# Shaping a minibinder against a Paenibacillus PRD domain-containing protein

A methionine sits on one helix of this target, a PRD domain-containing protein from Paenibacillus, with two phenylalanines of a 90-residue minibinder resting against it. All structures and binding changes here are computed predictions, with nothing measured in the lab.

Target: MLSKRIELMYASQQMDSQTYEQLPSLLEDIEQKLGVKLEDDNAGAFVTHLIKAIQRTKEGRAIVEDPTVIELTKEKRKLFDWGMDCLRPYTSDPQTIEGEVVYLVAYFEMILGEEFTC

Starting binder: NRRVRRRLRKFNKQIRKLRRKFRKKRRKNKRKNLFYMIFENLDETELQDMLVEFFEGVEDGEEIKEELEELEEEEYRELFRQLFKVEEED

Modelled complex:
């Protein structure tokens, strides 16, 4: 289940204690925004990616993505903003995380059962 | 790589089911499929997670999961490409 996945990742040092403590509230917020309950069978891969994205962001090594792809992703304004909300607390420079947000938006659309659209 | 494709033959039924599911959604979306390309760049663990999620959606049981987890990175990437590429002739 998601809790087992999260515990295993914490035990294998894939996240720090701050992220571990904050993750349940973050996931609840995402569930409310998406209108979907997050379970291991629909969001396991997303949660793994989110944890790694948070840690990369905290360490100043957020994924850098093609600016053209970032701009296309921004056409999904609401989803993009929700992705920014997930990572903004972990950086002092929001421009540096836009590449990570591209991936979060792709996961949001997969969880919602929609093709990726702009 | 012919060796990789040969090893992936055992997933052919599941691949066809998933492509049919994804093809229906793709018809509604005529824009560039840039996000399928960015998922290809995920690390091996993330690719494994996604592929397991996809295949559990169309196939029962621990057996398919165990078979997927035995694959190597190159095989995960090829499997992902087979799922999301536009149909092309060999």
């Amino acid at each position: 289940m998601l809790s087992k996945r999260i515990e295993l990742m914490y035990a294998s040092q894939q996240m720090d204690s701050q992220t571990y403590e904050q993750l349940p509230s973050l996931l609840e917020d995402i569930e409310q925004k998406l209108g979907v309950k997050l379970e291991d069978d629909n969001a396991g891969a997303f949660v793994t990616h989110l944890i790694k994205a948070i840690q990369r962001t905290k360490e100043g090594r957020a994924i850098v993505e093609d600016p053209t792809v970032i701009e296309l992703t921004k056409e999904k304004r609401k989803l993009f903003d929700w992705g920014m909300d997930c990572l903004r607390p972990y950086t002092s420079d929001p421009q540096t995380i836009e590449g990570e947000v591209v991936y979060l938006v792709a996961y949001f659309e997969m969880i919602l059962g929609e093709e990726f659209t702009c | 790589n012919r060796r990789v494709r040969r090893r992936l033959r055992k997933f052919n039924k599941q691949i066809r089911k998933l492509r049919r599911k994804f093809r229906k959604k793709r018809r509604k979306n005529k824009r560039k499929n840039l996000f399928y390309m960015i998922f290809e760049n995920l690390d091996e663990t993330e690719l494994q997670d996604m592929l397991v999620e996809f295949f559990e959606g169309v196939e029962d049981g621990e057996e398919i999961k165990e078979e997927l987890e035995e694959l190597e990175e190159e095989e995960y990437r090829e499997l992902f490409r087979q799922l999301f590429k536009v149909e092309e002739e060999d």

That methionine, M110, ends a hydrophobic strip with target V102, Y103, A106 and Y107. Binder helix 2 lies along the strip, while helix 3 offers acidic residues to target R5, H49 and K52. Each step modifies the running best, initially this starting design.

## Step 1: R31N/I38T/D43Q/E46L

Binder R31 and D43 form salt bridges with target E75 and K52, I38 covers target V102 and Y103, and E46 hydrogen-bonds to target H49. Probably, these replacements leave the binder holding the target far less tightly. No reliable pose emerges. Losing charge pairs and hydrophobic contact together is a plausible cause.

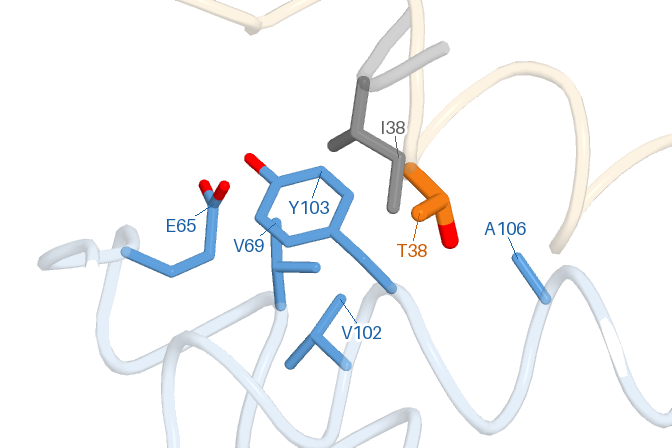
I38T near target V102, Y103 and A106, with the old side chain gray, the new one orange and target residues blue. The close-ups each come from a single predicted structure, whose polar contacts are dashed; a bond that most other predictions lack is treated as absent in the text.

## Step 2: E53Q

In helix 3, E53 hydrogen-bonds to the backbone of target G44 and A45. Introduce E53Q and what you get is no real shift in predicted binding, so the starting design stays. Q53 keeps both bonds, adds one to the target N42 backbone and touches target D41. Backbone recognition here apparently needs no charge.

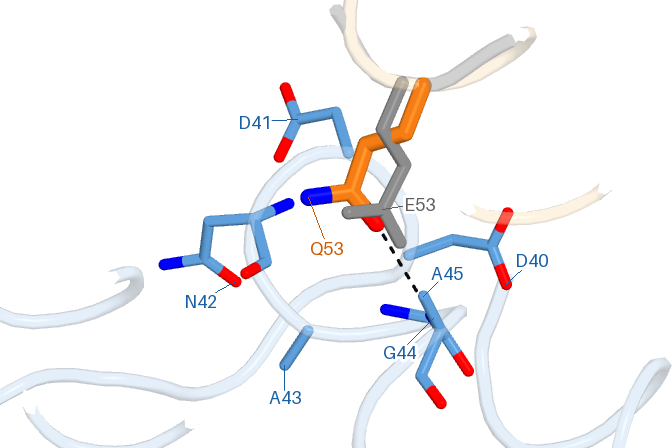
E53Q beside target D41, N42, G44 and A45.

## Step 3: F39L/E46D

F39 in helix 2 rests on target A106, Y107 and M110, while E46 meets target H49. This variant is predicted to be a far weaker binder than the running best. It cannot be placed with confidence. Leucine may underfill the ring's space, though this step alone cannot separate the two replacements.

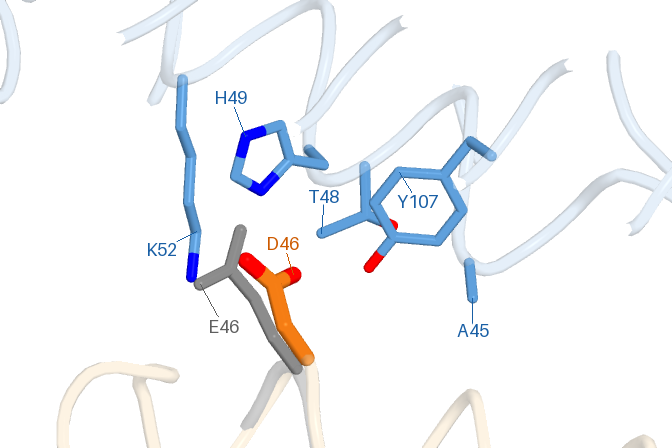
E46D laid onto the earlier pose, near target H49 and K52.

## Step 4: E46D/E53Q

These two helix 3 glutamates contact target H49 and the target G44/A45 backbone. Probably, the pair leaves the binder binding more tightly, and it becomes the running best.

D46 keeps the H49 bond and adds a salt bridge to target K52, Q53 repeats its step 2 contacts, and binder F39 gains target Y103. Since E53Q alone is neutral, the shorter acid likely supplies the gain, at least alongside Q53. That also points to F39L as the trouble in step 3.

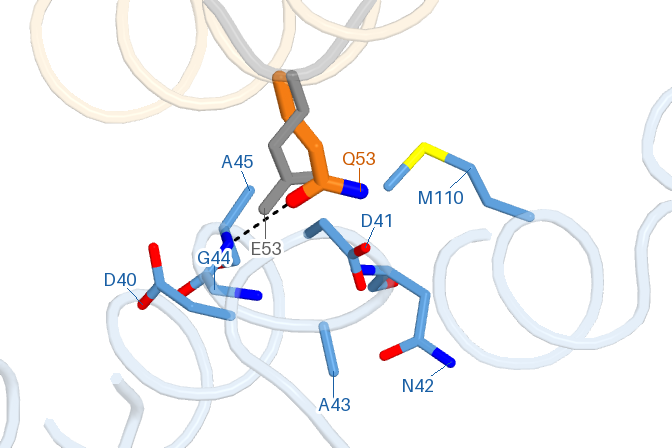
E53Q with target D41, N42, G44, A45 and M110.

## Step 5: F35K/N41M/D46T/F84V

Binder F35 touches target M110, N41 grazes target Y103, and D46 links target H49 and K52; F84 has no lasting contact. Introduce these four and you get a steep decline in predicted binding. There is no dependable pose, but a lysine facing the hydrophobic strip and the missing acid at 46 are both suspects.

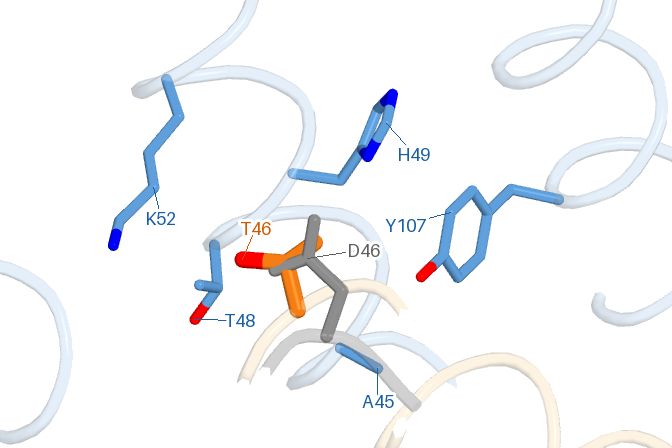
D46T near target T48, H49 and K52.

## Step 6: R27V/I38V/D46N/Q53M

Binder R27 has no regular partner, I38 sits on the strip, D46 pairs with target K52, and Q53 bonds to target backbone. The variant is modelled as a much weaker binder than the running best. Its placement is uncertain. Asparagine lacks the charge and methionine the hydrogen-bonding amide, so helix 3 may lose two anchors at once.

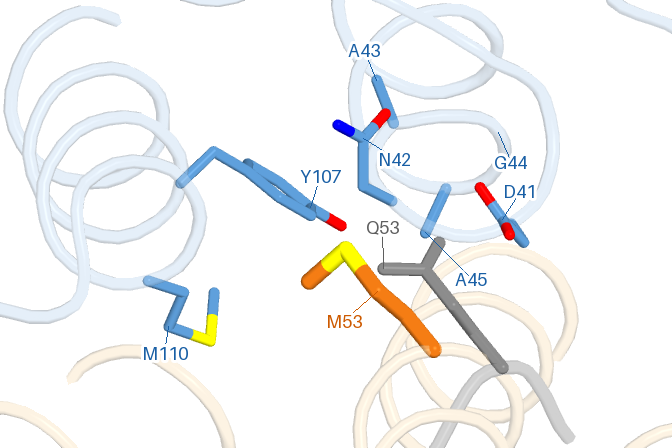
Q53M beside target N42, G44 and A45.

## Step 7: R5T/R26F

Neither of these arginines in binder helix 1 contacts the target consistently. Probably, R5T/R26F leaves the binder binding more tightly, and both carry forward.

The pose shifts: F26 brushes target E109, M110 and E114, and binder K25 now leans on M110 and bonds to its backbone. T5 stays unengaged. The gain may come from helix 1 settling against the target, although neither replacement is isolated.

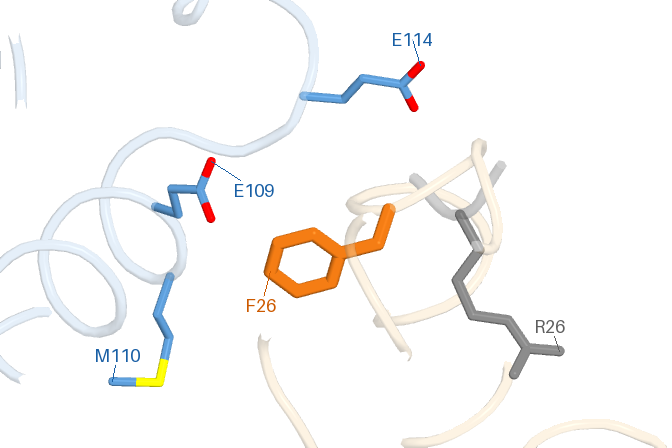
R26F near target E109, M110 and E114, with the old binder laid onto the new pose.

## Step 8: F26A/R31H/I38V/D46E

Binder F26 skims target M110, R31 now pairs with target E109, I38 spans target V102, Y103 and A106, and D46 holds target H49 and K52. Make these replacements and predicted binding declines.

A26 loses contact, H31 only grazes target E75, V38 misses A106, and binder K25 releases M110. E46 keeps both partners, so the small losses elsewhere may add up to the decline.

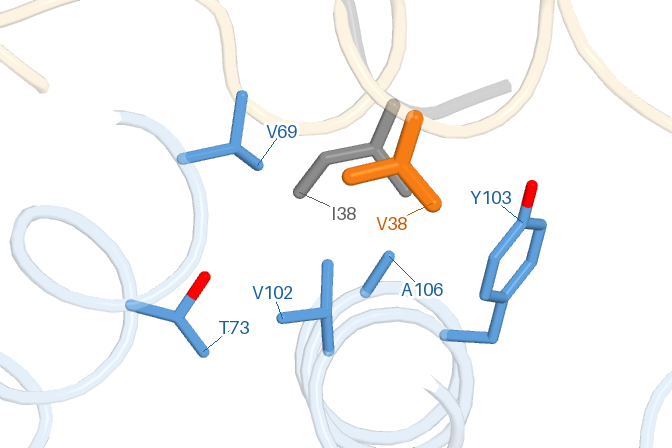
I38V facing target V102, Y103 and A106.

## Step 9: T45E/Q53K

On helix 3, T45 lightly touches target K52, and Q53 bonds to the backbone of target N42, G44 and A45. This variant is expected to be a far weaker binder than the running best.

The binder docks differently, with E45 near the like-charged target D40 and K53 bonding to the target M110 backbone. Lysine's side chain cannot accept hydrogen bonds as glutamate and glutamine can, which may explain why it leaves its site.

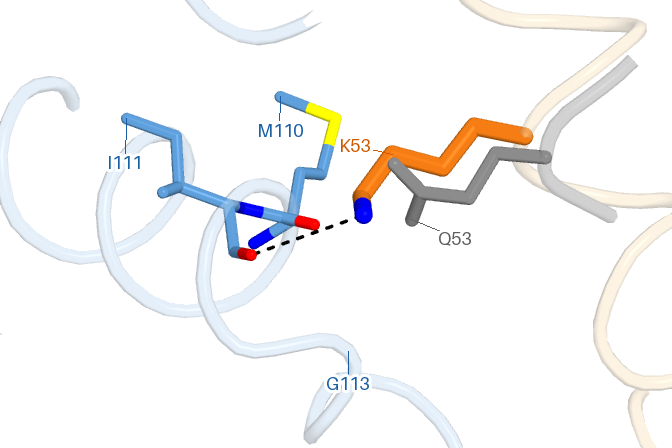
Q53K near target M110, I111 and G113, with the old binder laid onto the new pose.

## Step 10: L34W

L34 in helix 2 makes no persistent target contact. Probably, L34W leaves the binder gripping more tightly, and it joins the running best.

W34 reaches target L72, binder F35 gains target E109, and T45 bonds to target K52, though K25 and F39 each shed a packing contact. The larger indole likely spans a gap that leucine cannot. With only one replacement, the credit is clear.

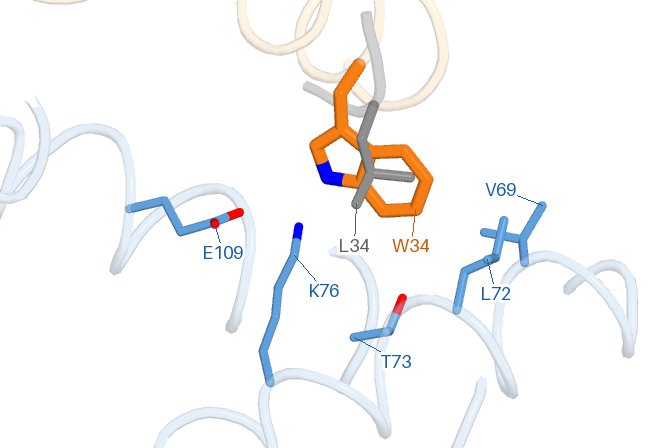
L34W among target V69, L72, T73 and K76.

## Step 11: F26H/R31D/I38V/F39H

Binder F26 lies against target M110 and G113, R31 pairs with target E109, and I38 and F39 cover the strip. Introduce this set and you get a large drop in predicted binding. No trustworthy pose results. Polar histidines may suit the strip poorly, and D31 could repel E109.

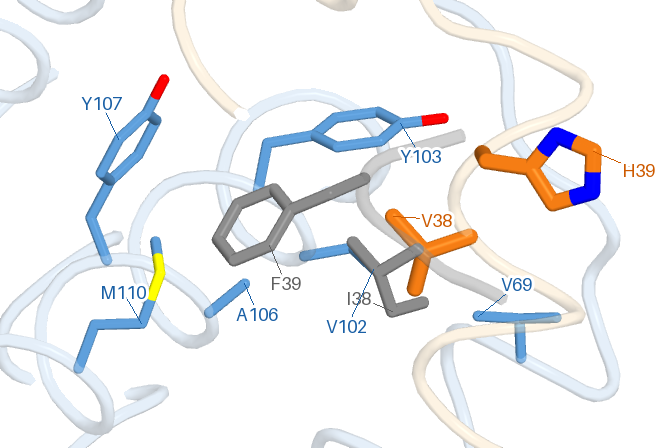
I38V and F39H along target V102, Y103, Y107 and M110.

## Step 12: F22Y/K24R

Both helix 1 positions lack stable target contacts. The F22Y/K24R variant is computed to be a weaker binder than the running best.

R24 meets target E114 and Y22 grazes it, while binder K25 and W34 gain hydrogen bonds to target G113 and T73. However, K25 and F26 release target M110, and R31 loses target E109. Helix 1 may sit less well, but this mixed exchange gives no clear explanation.

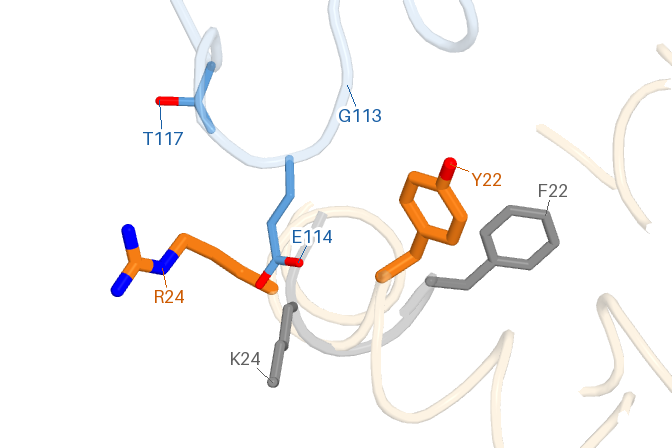
K24R and F22Y near target G113, E114 and T117, with the old binder laid onto the new pose.

## Step 13: I38L/D43G

Binder I38 contacts target V102, Y103 and A106, and loop residue D43 pairs with target K52. Probably, I38L/D43G leaves the binder binding far less tightly. L38 retains only V102, and G43 has no steady partner. Leucine's different branching may fit poorly, while glycine removes a salt bridge and may loosen the loop.

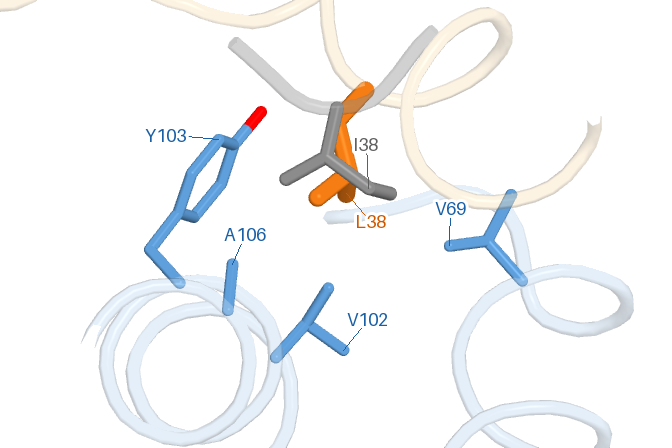
I38L beside target V102, Y103 and A106.

## Step 14: K24R/R31N/D49S/F54H

Binder K24 is unengaged, R31 pairs with target E109, D49 engages target R5, A45 and T48, and F54 rests on target M110. Replace all four and predicted binding falls sharply.

S49 keeps only A45, N31 bonds to target K76, H54 still touches M110, and R24 stays free. Losing the salt bridge to target R5 is a plausible contributor.

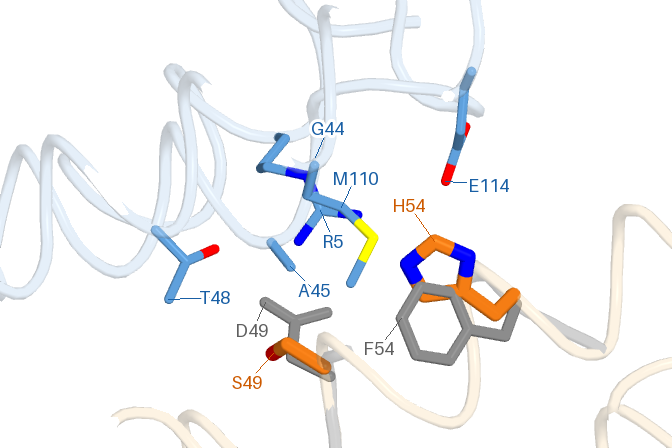
D49S and F54H with target R5, A45, T48 and M110.

## Step 15: K24R/R31K

Again, binder K24 has no regular partner and R31 pairs with target E109. This variant is predicted to bind much like the running best and is not kept. K31 preserves the salt bridge, though close to positive target K76, and R24 remains free. Either cation seems adequate in this loop.

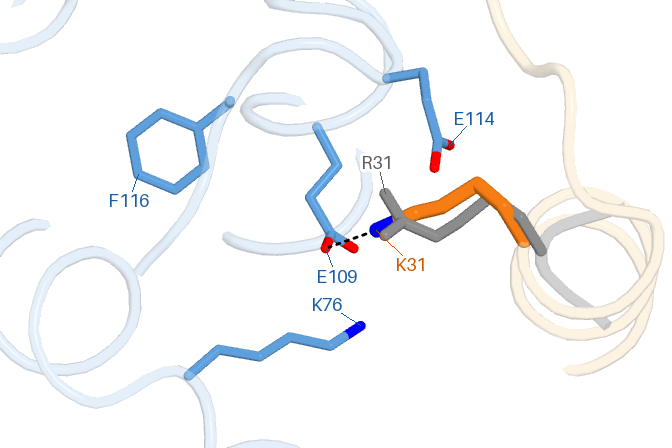
R31K near target K76, E109 and E114.

## Step 16: K25V/N41G/T45D/F54V

Binder K25 contacts target M110 and G113, N41 grazes target Y103, T45 bonds to target K52, and F54 touches M110. Probably, these replacements leave the binder binding more tightly, and all four carry forward.

V25 fits against target E109 and G113, binder K21 pairs with target E114, and binder F22 takes over from F26 on M110. G41 and V54 make only glancing contact, and D45 none that lasts. A better seating of helix 1 may outweigh the lost links from R31 to target E109 and D49 to target T48.

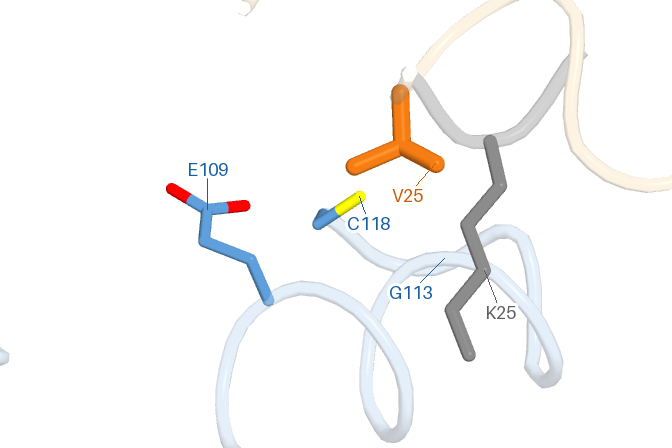
K25V near target E109, G113 and C118, with the old binder laid onto the new pose.

## Step 17: I38V/G57K

Binder I38 covers target V102, Y103 and A106, while G57 in helix 3 has no consistent contact. Introduce the pair and you get essentially no shift in predicted binding, so neither is kept.

V38 retains all three contacts. K57 forms salt bridges with target D41 and E114, but binder K21 loses its own to E114, so the changes may cancel.

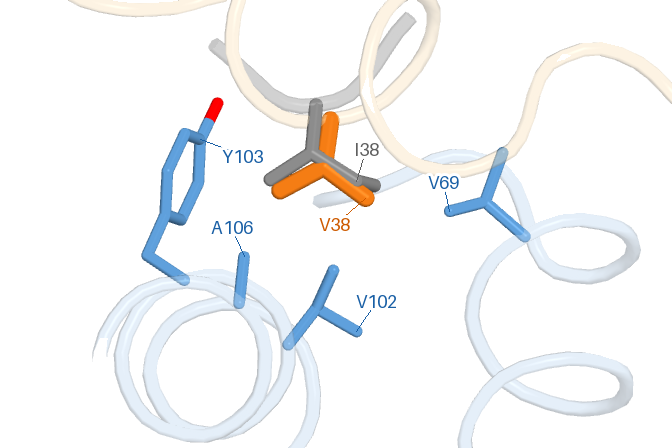
I38V with target V69, V102, Y103 and A106.

## What this target wants from a binder

The overall best is the step 16 design, R5T/K25V/R26F/L34W/N41G/T45D/E46D/E53Q/F54V. It is predicted to bind far better than the start, with a confidently modelled interface.

Final binder: NRRVTRRLRKFNKQIRKLRRKFRKVFRKNKRKNWFYMIFEGLDEDDLQDMLVQVFEGVEDGEEIKEELEELEEEEYRELFRQLFKVEEED

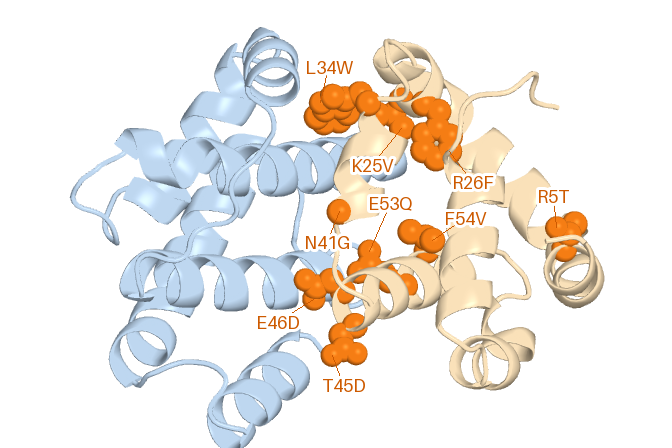
The final complex, with the target pale blue, the binder pale orange and side chains that differ from the start as orange spheres.

The predictions favor hydrophobic coverage of the target strip from V102 to M110, supplied by binder F35, I38, F39 and L42. Position 38 seems to suit a beta-branched hydrophobe, with valine tolerated in one combination. A tryptophan at binder 34 extends the patch to target L72 and T73, while binder F22 and V25 cover the area around target G113.

On the polar side, they favor aspartates at binder 43 and 46 facing target K52, with D46 also reaching target H49, and another at 49 facing target R5. Binder 53 suits glutamine or glutamate against the target backbone.

The predictions disfavor polar or smaller residues at binder 35 and 39, removal of those three aspartates, and lysine or methionine at 53. Each of these warnings comes from combined replacements, so the individual costs remain inferences.